# Antibody variants against a Spirochaetota AraC/XylS-type protein

The target is an HTH araC/xylS-type domain-containing protein from Spirochaetota.

Target sequence: MIVTSPIPYLCLVRLKKACSLLIQTSFPVTQISQLCGFNDSNFFCKLFRRKYSESPLRYRRKMVKQQSLKT

Starting heavy (HC) and light (LC) variable domains, each numbered sequentially: VH: QVQLVQSGAEVKKPGSSVKVSCKASGGSSNKPYVSWVRQAPGQGLEWMGGIVSFLGLTNYAQKFQGRVTITADESTSTAYMELSSLRSEDTAVYYCARESNEALKGSTAGSLLFVIWGQGTTVTVSS VL: QSALTQPASVSASPGQSITISCTGTSSDVGAYYGVSWYQQHPGKAPKLLIFDDSKRLSGVSHRFSGSKSGNTASLTISGLQAEDEADYYCASRASKGTGVFGTGTKVTVL

In silico complex, binder last:
């Protein structure tokens, strides 16, 4: 892995799909990683943290909380 | 105040198919994961499968793989479950169910969070 | 296979406490994901009571409590009341995320 290279476009698309699933479903993180096309959930979590600066589970809690406050 | 309203009861012959609808109404919540659960007379609940509507992503119980097709139409807020090659043991009440934002907010363990249920659709398979 | 096993029936008098067990396999259900509990009165759709083993859904009586140890989850109903007479199901996910319901327990209030 090249440390300074940008995240590939395909991975960015997969990460956006993961964000939707994290916010809108109760699917476990491991299932979300598989549904989004990642072969390794540990790699998924690392890439997710690189893009969004937090774990998938923490992102879910934050975003679901924010969504319910808007109502 | 989201409500799930299902299509009416059906009587089917063995070998045919049935398609049950589940329309969401009465609220602004559009949580996209819809599951289908059935219950044969005097029997327990049985999860059949579900769909993430806006992605078209489905997941099926192995028992129903190859016989069940779950679809969704976002324009009408309606999910469908079609079961083919019907047998007498498919006689059951079929429910659709969705998660709620309240339960999702509190859950960290990947639980099944079926808070909102349709009224059920009775499907009878008889000769 | 992968079914969550519950006792077929449990009964007690009003005011007593009951506990319903729910046992799965360590390689499949109950070991990977949280257990939920559903109540179902005759002719009605199920109602979610407990999720994540022990968390009550808002509006559910504190008489209902849940726990899990190993592959066995438990639902306890304290101060049993006539309206608690219903069928109860545990539920969880298999390791691949597919849903599984327990075999169900009929609770009878004597």
């Amino acid at each position: 892995m090249i440390v300074t290279s940008p995240i590939p476009y395909l991975c960015l698309v997969r990460l956006k799909k993961a964000c939707s699933l994290l916010i809108q479903t109760s699917f476990p993180v491991t299932q979300i990683s598989q549904l989004c096309g990642f072969n390794d959930s540990n790699f998924f979590c690392k890439l997710f943290r690189r893009k969004y600066s937090e774990s998938p589970l923490r992102y879910r809690r934050k975003m679901v909380k924010q969504q319910s406050l808007k109502t | 105040q989201v409500q799930l309203v299902q299509s009416g009861a059906e009587v089917k012959k063995p070998g045919s198919s049935v398609k049950v609808s589940c329309k969401a109404s009465g609220g602004s919540s559009n949580k996209p994961y819809v599951s289908w659960v059935r219950q044969a007379p005097g029997q327990g609940l049985e999860w059949m499968g579900g769909i993430v509507s806006f992605l078209g992503l489905t997941n099926y119980a192995q028992k129903f793989q190859g016989r069940v097709t779950i679809t969704a139409d976002e324009s009408t807020s309606t999910a469908y479950m079609e079961l083919s090659s019907l047998r007498s043991e498919d006689t059951a009440v079929y429910y659709c169910a969705r998660e709620s934002n309240e339960a999702l907010k509190g859950s960290t363990a990947g639980s099944l969070l079926f808070v909102i249920w349709g009224q059920g659709t009775t499907v009878t398979v008889s000769s | 296979q992968s079914a969550l096993t519950q006792p077929a029936s449990v009964s007690a008098s009003p005011g007593q406490s009951i506990t319903i067990s729910c046992t799965g396999t360590s390689s499949d259900v109950g070991a990977y994901y949280g257990v939920s509990w559903y109540q179902q009165h005759p002719g009605k759709a199920p109602k979610l009571l407990i999720f994540d083993d022990s968390k009550r859904l808002s509006g559910v009586s504190h008489r209902f409590s849940g726990s899990k140890s190993g592959n066995t989850a438990s639902l306890t109903i304290s101060g049993l009341q006539a309206e608690d007479e219903a069928d109860y199901y545990c539920a969880s996910r298999a390791s691949k995320g597919t849903g599984v319901f327990g075999t169900g327990t009929k609770v009878t209030v004597l």

All structures and outcomes here are computed predictions, and none has been tested in the laboratory.

Variant 1. Isoleucine in place of HC Ser29, with methionine in place of HC Lys105, is computed to be about neutral. HC position 29 makes no lasting contact in either form. HC Met105 in CDR-H3 keeps the lysine's packing against the target's Val64 and Lys65 and also reaches Arg61. Removing a positive charge near these basic residues seems sensible, but the pair brings no net gain, so the starting design remains the parent, the design on which the next variant is built.

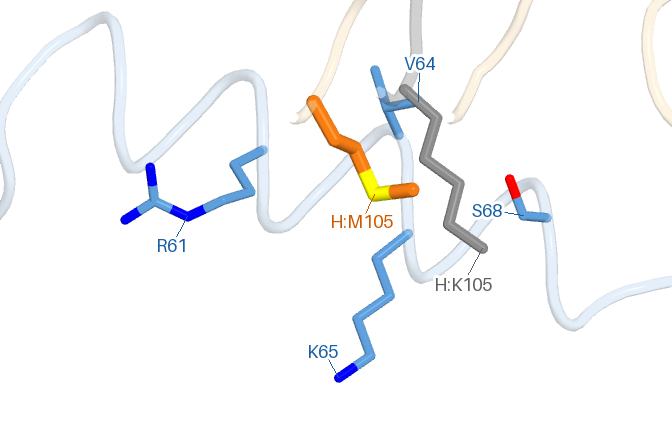
Methionine in place of HC Lys105 near the target's Arg61, Val64, Lys65 and Ser68, with the old side chain gray, the new one orange and target residues blue. Only one of the repeated predictions is pictured each time, with dashes for its possible hydrogen bonds; the text counts only contacts that most of the models share.

Variant 2. Arginine in place of HC Leu55 and alanine in place of HC Asn59 are predicted to destabilize the complex greatly. No reliable binding arrangement emerges. In the parent, HC Leu55 in CDR-H2 rests against the target's Lys17 and Leu21, while HC Asn59 only grazes Gln31. Arginine would put a positive charge beside a lysine and a hydrophobic leucine, making it the likelier culprit. Both mutations are dropped.

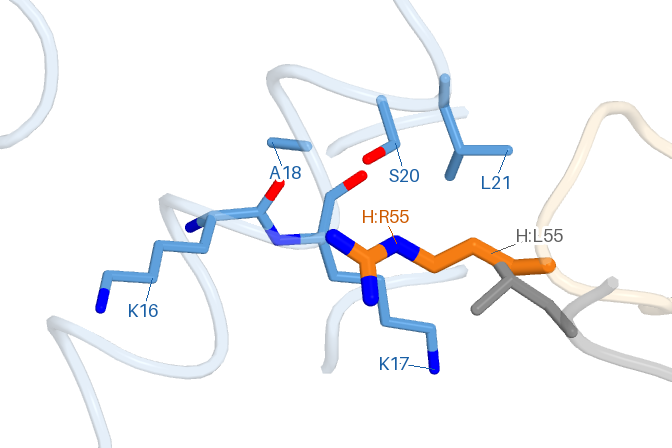
Arginine in place of HC Leu55, overlaid on the parent's pose near the target's Lys17, Ser20 and Leu21.

Variant 3. This variant has threonine in place of HC Lys31, leucine in place of HC Glu99, alanine in place of HC Leu104 and tryptophan in place of LC Tyr33. It is computed to be highly unfavorable, and the model cannot place the antibody with confidence. Leucine cannot reproduce the hydrogen bonds from HC Glu99 to the side chain and backbone of the target's Ser26. Alanine probably leaves a gap where HC Leu104 meets the target's Thr25, Ser26 and Val64. Hydrogen bonds from HC Lys31 to the target's Ile23 backbone and from LC Tyr33 to its Thr30 are also at risk. No single cause can be identified, and the parent stays.

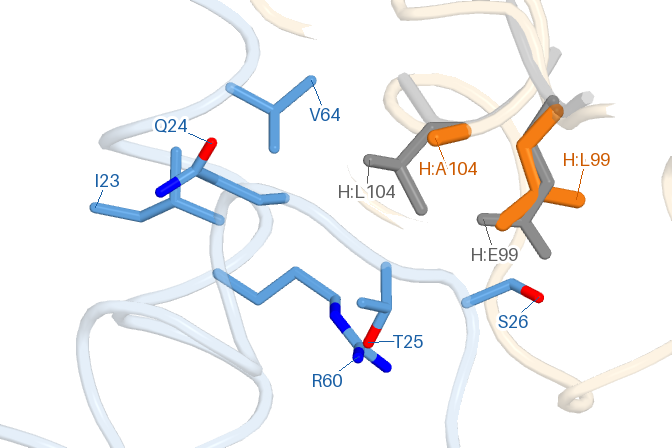
Alanine in place of HC Leu104 and leucine in place of HC Glu99, overlaid on the parent's pose near the target's Thr25, Ser26 and Val64.

Variant 4. Methionine in place of HC Lys105, threonine in place of HC Ser107, tyrosine in place of LC Arg93 and glycine in place of LC Lys96 are together predicted to stabilize the complex. LC Tyr93 in CDR-L3 keeps the arginine's hydrogen bond to the target's Ser26 and its packing on Phe27 and Pro28, and now lies against Ser26 as well. A ring with a hydroxyl suits such a partly polar, partly hydrophobic loop. The HC Met105 backbone bonds to the target's Arg61, HC Thr107 touches only lightly, and LC Gly96 gives up a faint contact.

Elsewhere, HC Tyr33 gains a backbone-to-backbone hydrogen bond with the target's Gln24 and packs against Thr25, and HC Val52 meets Gln24, although the bonds to Ile23 and Thr30 disappear. Shedding three positive charges may also help against this basic target. All four mutations enter the new parent.

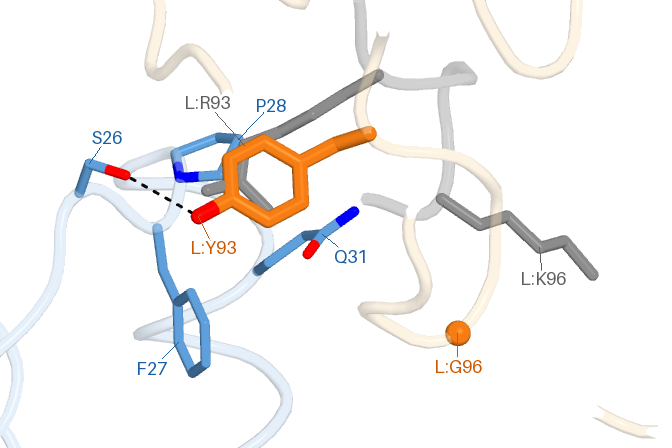
Tyrosine in place of LC Arg93 and glycine in place of LC Lys96, with the target's Ser26, Phe27, Pro28 and Gln31.

Variant 5. Glycine in place of both HC Ser29 and HC Thr107 is computed to be unfavorable. Neither original residue does more than brush the target, and the HC Gly107 backbone even gains a hydrogen bond to the target's Arg61. However, the contacts that HC Tyr33 and HC Val52 gained in variant 4 vanish. Glycine may loosen the loops that position them. The parent is kept.

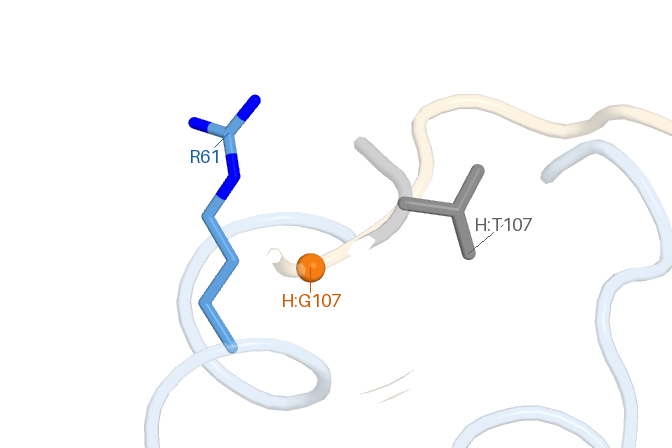
Glycine in place of HC Thr107 beside the target's Arg61, with the parent overlaid on the variant's pose.

Variant 6. With threonine in place of HC Ser29 and HC Lys31, phenylalanine in place of HC Thr108 and valine in place of LC Tyr93, the complex is predicted to be strongly destabilized. No dependable pose is found. The three HC residues have only marginal contacts in the parent, whereas LC Tyr93 covers the target's Ser26, Phe27 and Pro28. Valine lacks both its reach and its hydroxyl, though a bulky ring at HC position 108 could also interfere. The variant is discarded.

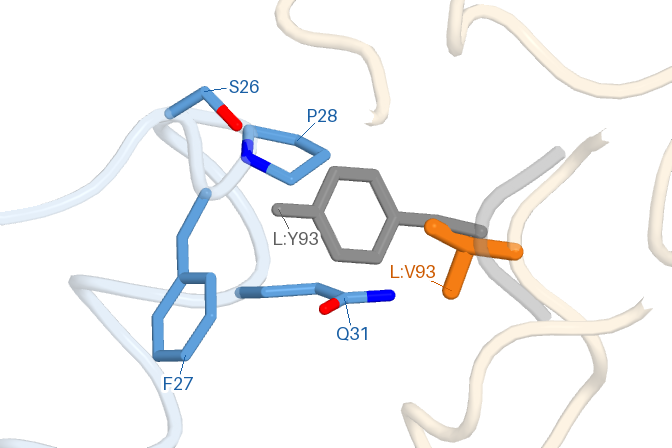
Valine in place of LC Tyr93, overlaid on the parent's pose near the target's Ser26, Phe27 and Pro28.

Variant 7. Threonine in place of HC Lys31 and phenylalanine in place of HC Asn101 leave predicted stability essentially unchanged. HC Thr31 turns a glancing contact with the target's Gln24 into packing and a hydrogen bond to its backbone. HC Phe101 keeps contact with the target's Val64 and trades the asparagine's hydrogen bond to Ser68 for packing on Gln67 and Ser68. Gains and losses may cancel, and neither mutation is retained. The result does suggest that HC Thr31 alone does not explain variants 3 and 6.

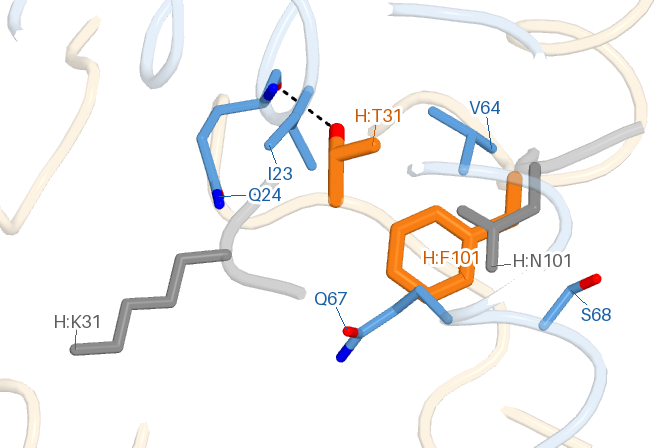
Phenylalanine in place of HC Asn101 and threonine in place of HC Lys31, with the target's Gln24, Val64, Gln67 and Ser68.

Variant 8. Threonine in place of HC Asn101, combined with arginine in place of LC Tyr93, is computed to be unfavorable. HC Thr101 touches the target's Val64 and Ser68 but loses the hydrogen bond to Ser68. The restored LC Arg93 still bonds to the target's Ser26 but no longer packs against it, and LC Tyr33 loses the parent's hydrogen bond to the target's Gln31. This fits a preference for tyrosine at LC position 93 without isolating it. The parent stands.

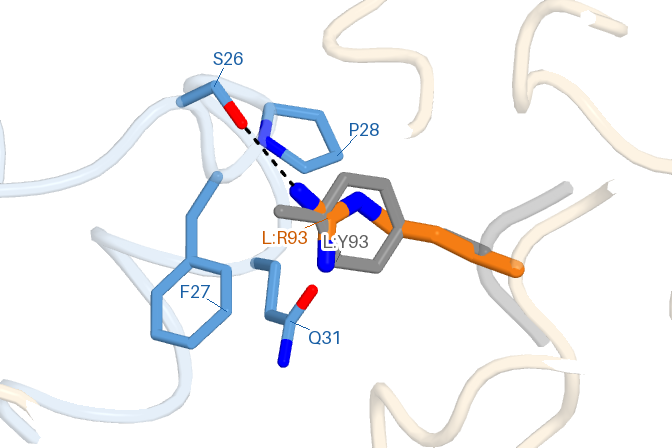
Arginine in place of LC Tyr93 beside the target's Ser26, Phe27, Pro28 and Gln31.

Variant 9. Here the mutations are threonine in place of HC Gly110, valine in place of HC Leu113, alanine in place of LC Tyr33 and histidine in place of LC Tyr93. They are predicted to destabilize the complex severely. LC His93 still hydrogen-bonds to the target's Ser26, but HC Val113 scarcely reaches that serine, and LC Ala33 keeps Pro28 while losing Gln31. HC Thr110 touches the target only lightly. The antibody shifts, bringing HC Thr108 against the target's Arg60, Arg61 and Val64 while HC Tyr33 and HC Val52 lose their hold on Gln24. Shorter side chains probably leave the central loop poorly supported, and nothing is carried forward.

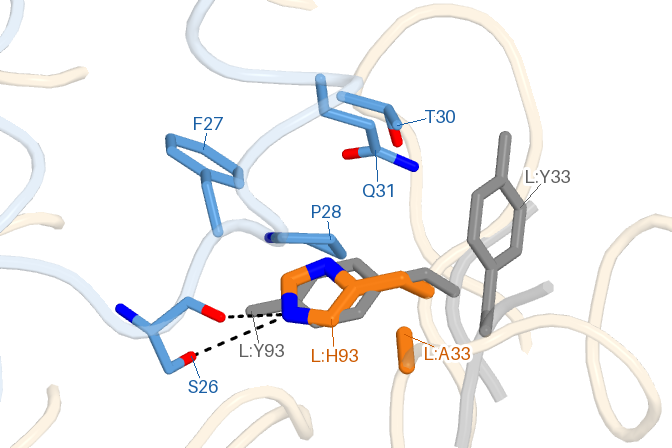
Histidine in place of LC Tyr93 and alanine in place of LC Tyr33, with the target's Ser26, Phe27, Pro28 and Gln31.

Variant 10. Valine in place of HC Phe54, arginine in place of HC Asn101, leucine in place of HC Gly110 and leucine in place of LC Tyr93 are computed to be very unfavorable. The binding arrangement becomes uncertain. HC Gly110 lies close to the target's Ser26, Phe27 and Pro28, where a leucine may not fit, and LC Leu93 has no hydroxyl to offer Ser26. The packing of HC Phe54 on the target's Ser20 and the bond from HC Asn101 to its Ser68 are also at stake. The parent is unchanged.

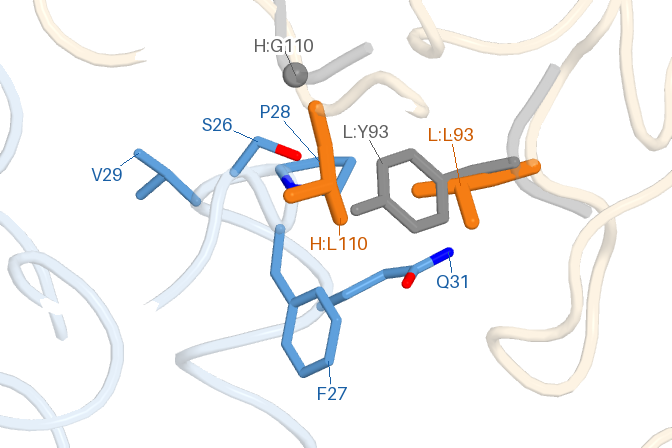
Leucine in place of both HC Gly110 and LC Tyr93, overlaid on the parent's pose near the target's Ser26, Phe27 and Pro28.

Variant 11. Isoleucine in place of HC Leu104 and alanine in place of LC Gly97 are computed to be favorable. HC Ile104 stays against the target's Thr25 and exchanges Ser26 and Val64 for Arg60. Where glycine only skims the target's Gln31, LC Ala97 packs against Phe27 and bonds to Gln31 through its backbone. The LC Gly96 backbone also bonds to this glutamine, while that of LC Ala94 lets go. These modest changes in shape plausibly tighten the fit, and both join the parent.

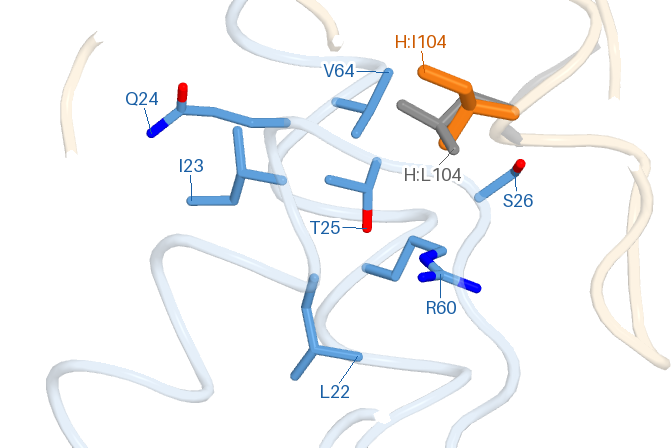
Isoleucine in place of HC Leu104, with the target's Thr25, Ser26, Arg60 and Val64.

Variant 12. Asparagine in place of HC Leu55, with tyrosine in place of HC Met105, is predicted to destabilize the complex markedly. The leucine's packing on the target's Ser20 and Leu21 gives way to faint contacts with Lys17 and Leu21. HC Tyr105 keeps the target's Val64 and reaches Gln67, but loses Lys65 and the backbone bond to Arg61. HC Asn101 also slips off that valine. Together with variant 2, this suggests that HC position 55 needs a hydrophobic side chain. Neither mutation is kept.

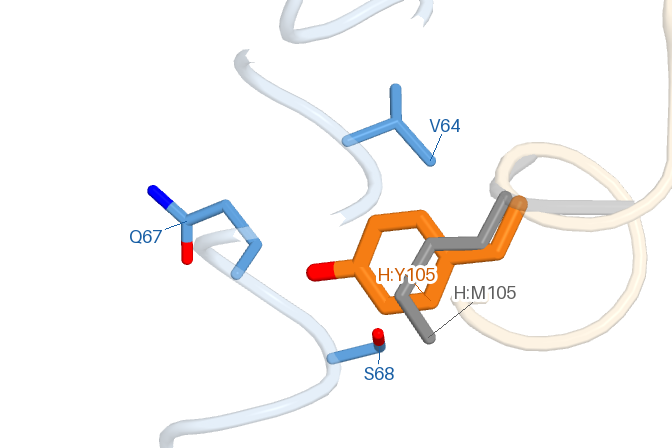
Tyrosine in place of HC Met105 near the target's Val64, Gln67 and Ser68, with the parent overlaid on the variant's pose.

Variant 13. The combination of leucine in place of HC Asn101, lysine in place of HC Thr108, and tyrosine in place of both HC Gly110 and LC Ala97 is computed to be strongly unfavorable. The model settles on no trustworthy pose. In the parent, HC Thr108 packs on the target's Leu57 and hydrogen-bonds to Arg61, which could repel a lysine. HC Leu101 cannot keep the side-chain bond to the target's Ser68, and both tyrosines probably crowd the space around its Phe27. The parent remains.

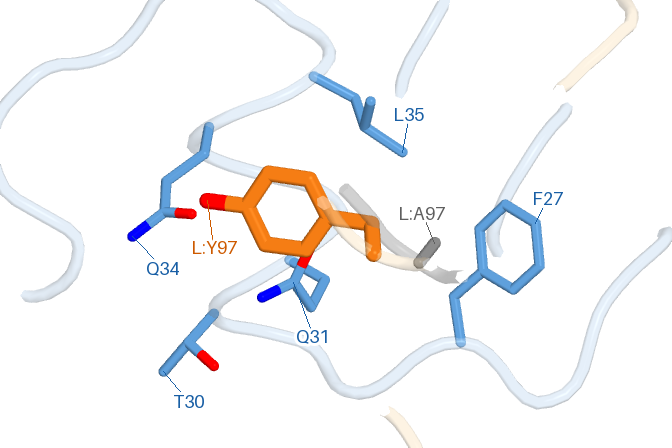
Tyrosine in place of LC Ala97, overlaid on the parent's pose near the target's Phe27, Thr30, Gln31 and Leu35.

Variant 14. Glycine in place of HC Pro32 and serine in place of HC Phe54 are predicted to stabilize the complex. In the parent, both residues make only slight contact with the target's Gln24. Now each forms a hydrogen bond to it, HC Gly32 through its backbone and HC Ser54 through its hydroxyl. Glycine frees the backbone from proline's ring, and serine offers a polar partner that phenylalanine cannot, which likely suits the glutamine. The pair is adopted.

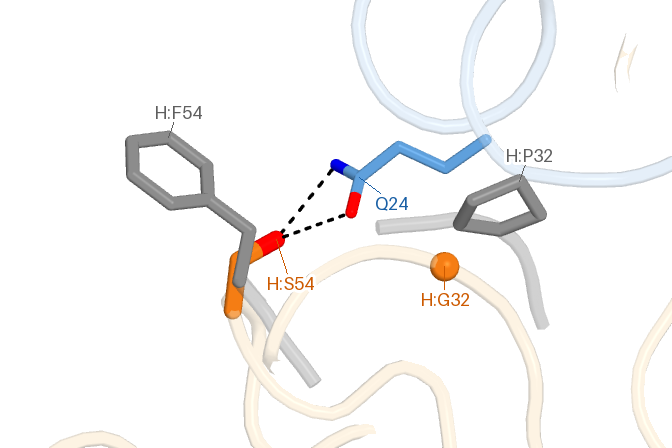
Serine in place of HC Phe54 and glycine in place of HC Pro32, beside the target's Gln24.

Variant 15. Asparagine in place of HC Lys31, tyrosine in place of HC Leu57, alanine in place of HC Ser111 and phenylalanine in place of HC Leu113 are computed to be unfavorable. HC Asn31 remains peripheral, HC Ala111 adds backbone bonding to the target's Ser26, and HC Phe113 packs there as leucine does. HC Tyr57 leaves the target's Leu21 for Phe27 and Leu35. Meanwhile, HC Val52 loses the target's Phe27, LC Tyr93 loses its packing on Ser26, and LC Gly96 loses its bond to Gln31. The larger rings may displace useful neighbors, and the variant is set aside.

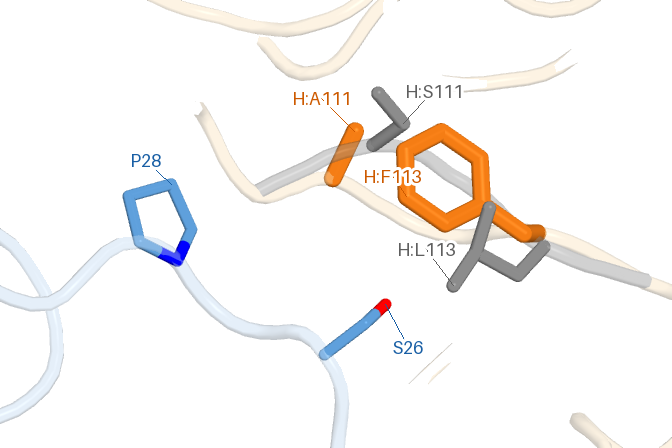
Alanine in place of HC Ser111 and phenylalanine in place of HC Leu113, with the target's Ser26 and Pro28.

The best design overall is variant 14, which also carries the mutations of variants 4 and 11. It is computed to be far more favorable than the starting design, with a confidently modelled interface.

Final sequences: VH: QVQLVQSGAEVKKPGSSVKVSCKASGGSSNKGYVSWVRQAPGQGLEWMGGIVSSLGLTNYAQKFQGRVTITADESTSTAYMELSSLRSEDTAVYYCARESNEAIMGTTAGSLLFVIWGQGTTVTVSS VL: QSALTQPASVSASPGQSITISCTGTSSDVGAYYGVSWYQQHPGKAPKLLIFDDSKRLSGVSHRFSGSKSGNTASLTISGLQAEDEADYYCASYASGATGVFGTGTKVTVL

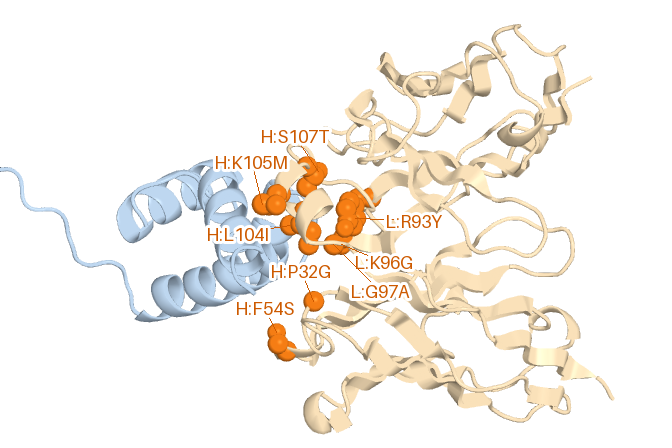
The final complex, with the target pale blue, the antibody pale orange and the side chains that differ from the start shown as orange spheres.

The predictions favor an antibody that surrounds the target's loop from Thr25 to Pro28. The target's Ser26 takes hydrogen bonds from HC Glu99, LC Tyr93 and the HC Ser111 backbone, with HC Leu113 packed alongside. Its Phe27 and Pro28 suit aromatic or compact nonpolar partners: HC Tyr33, HC Val52, LC Tyr33, LC Tyr93 and LC Ala97. The flanking glutamines favor polar groups, with HC Ser54 and the backbones of HC Gly32 and HC Tyr33 meeting Gln24, and LC Tyr33 and the backbones of LC Gly96 and LC Ala97 meeting Gln31.

Further out, the predictions favor HC Leu55 and HC Leu57 against the target's Leu21. Along its helix from Leu57 to Ser68, they favor uncharged side chains: hydrophobic HC Ile104 and HC Met105 for packing, and polar HC Asn101 and HC Thr108 for hydrogen bonds.

They disfavor polar or charged residues at HC position 55, added bulk at HC position 110, replacement of LC Tyr93, and new positive charges near the target's basic residues. Because every variant combines mutations, these preferences for individual positions remain inferences.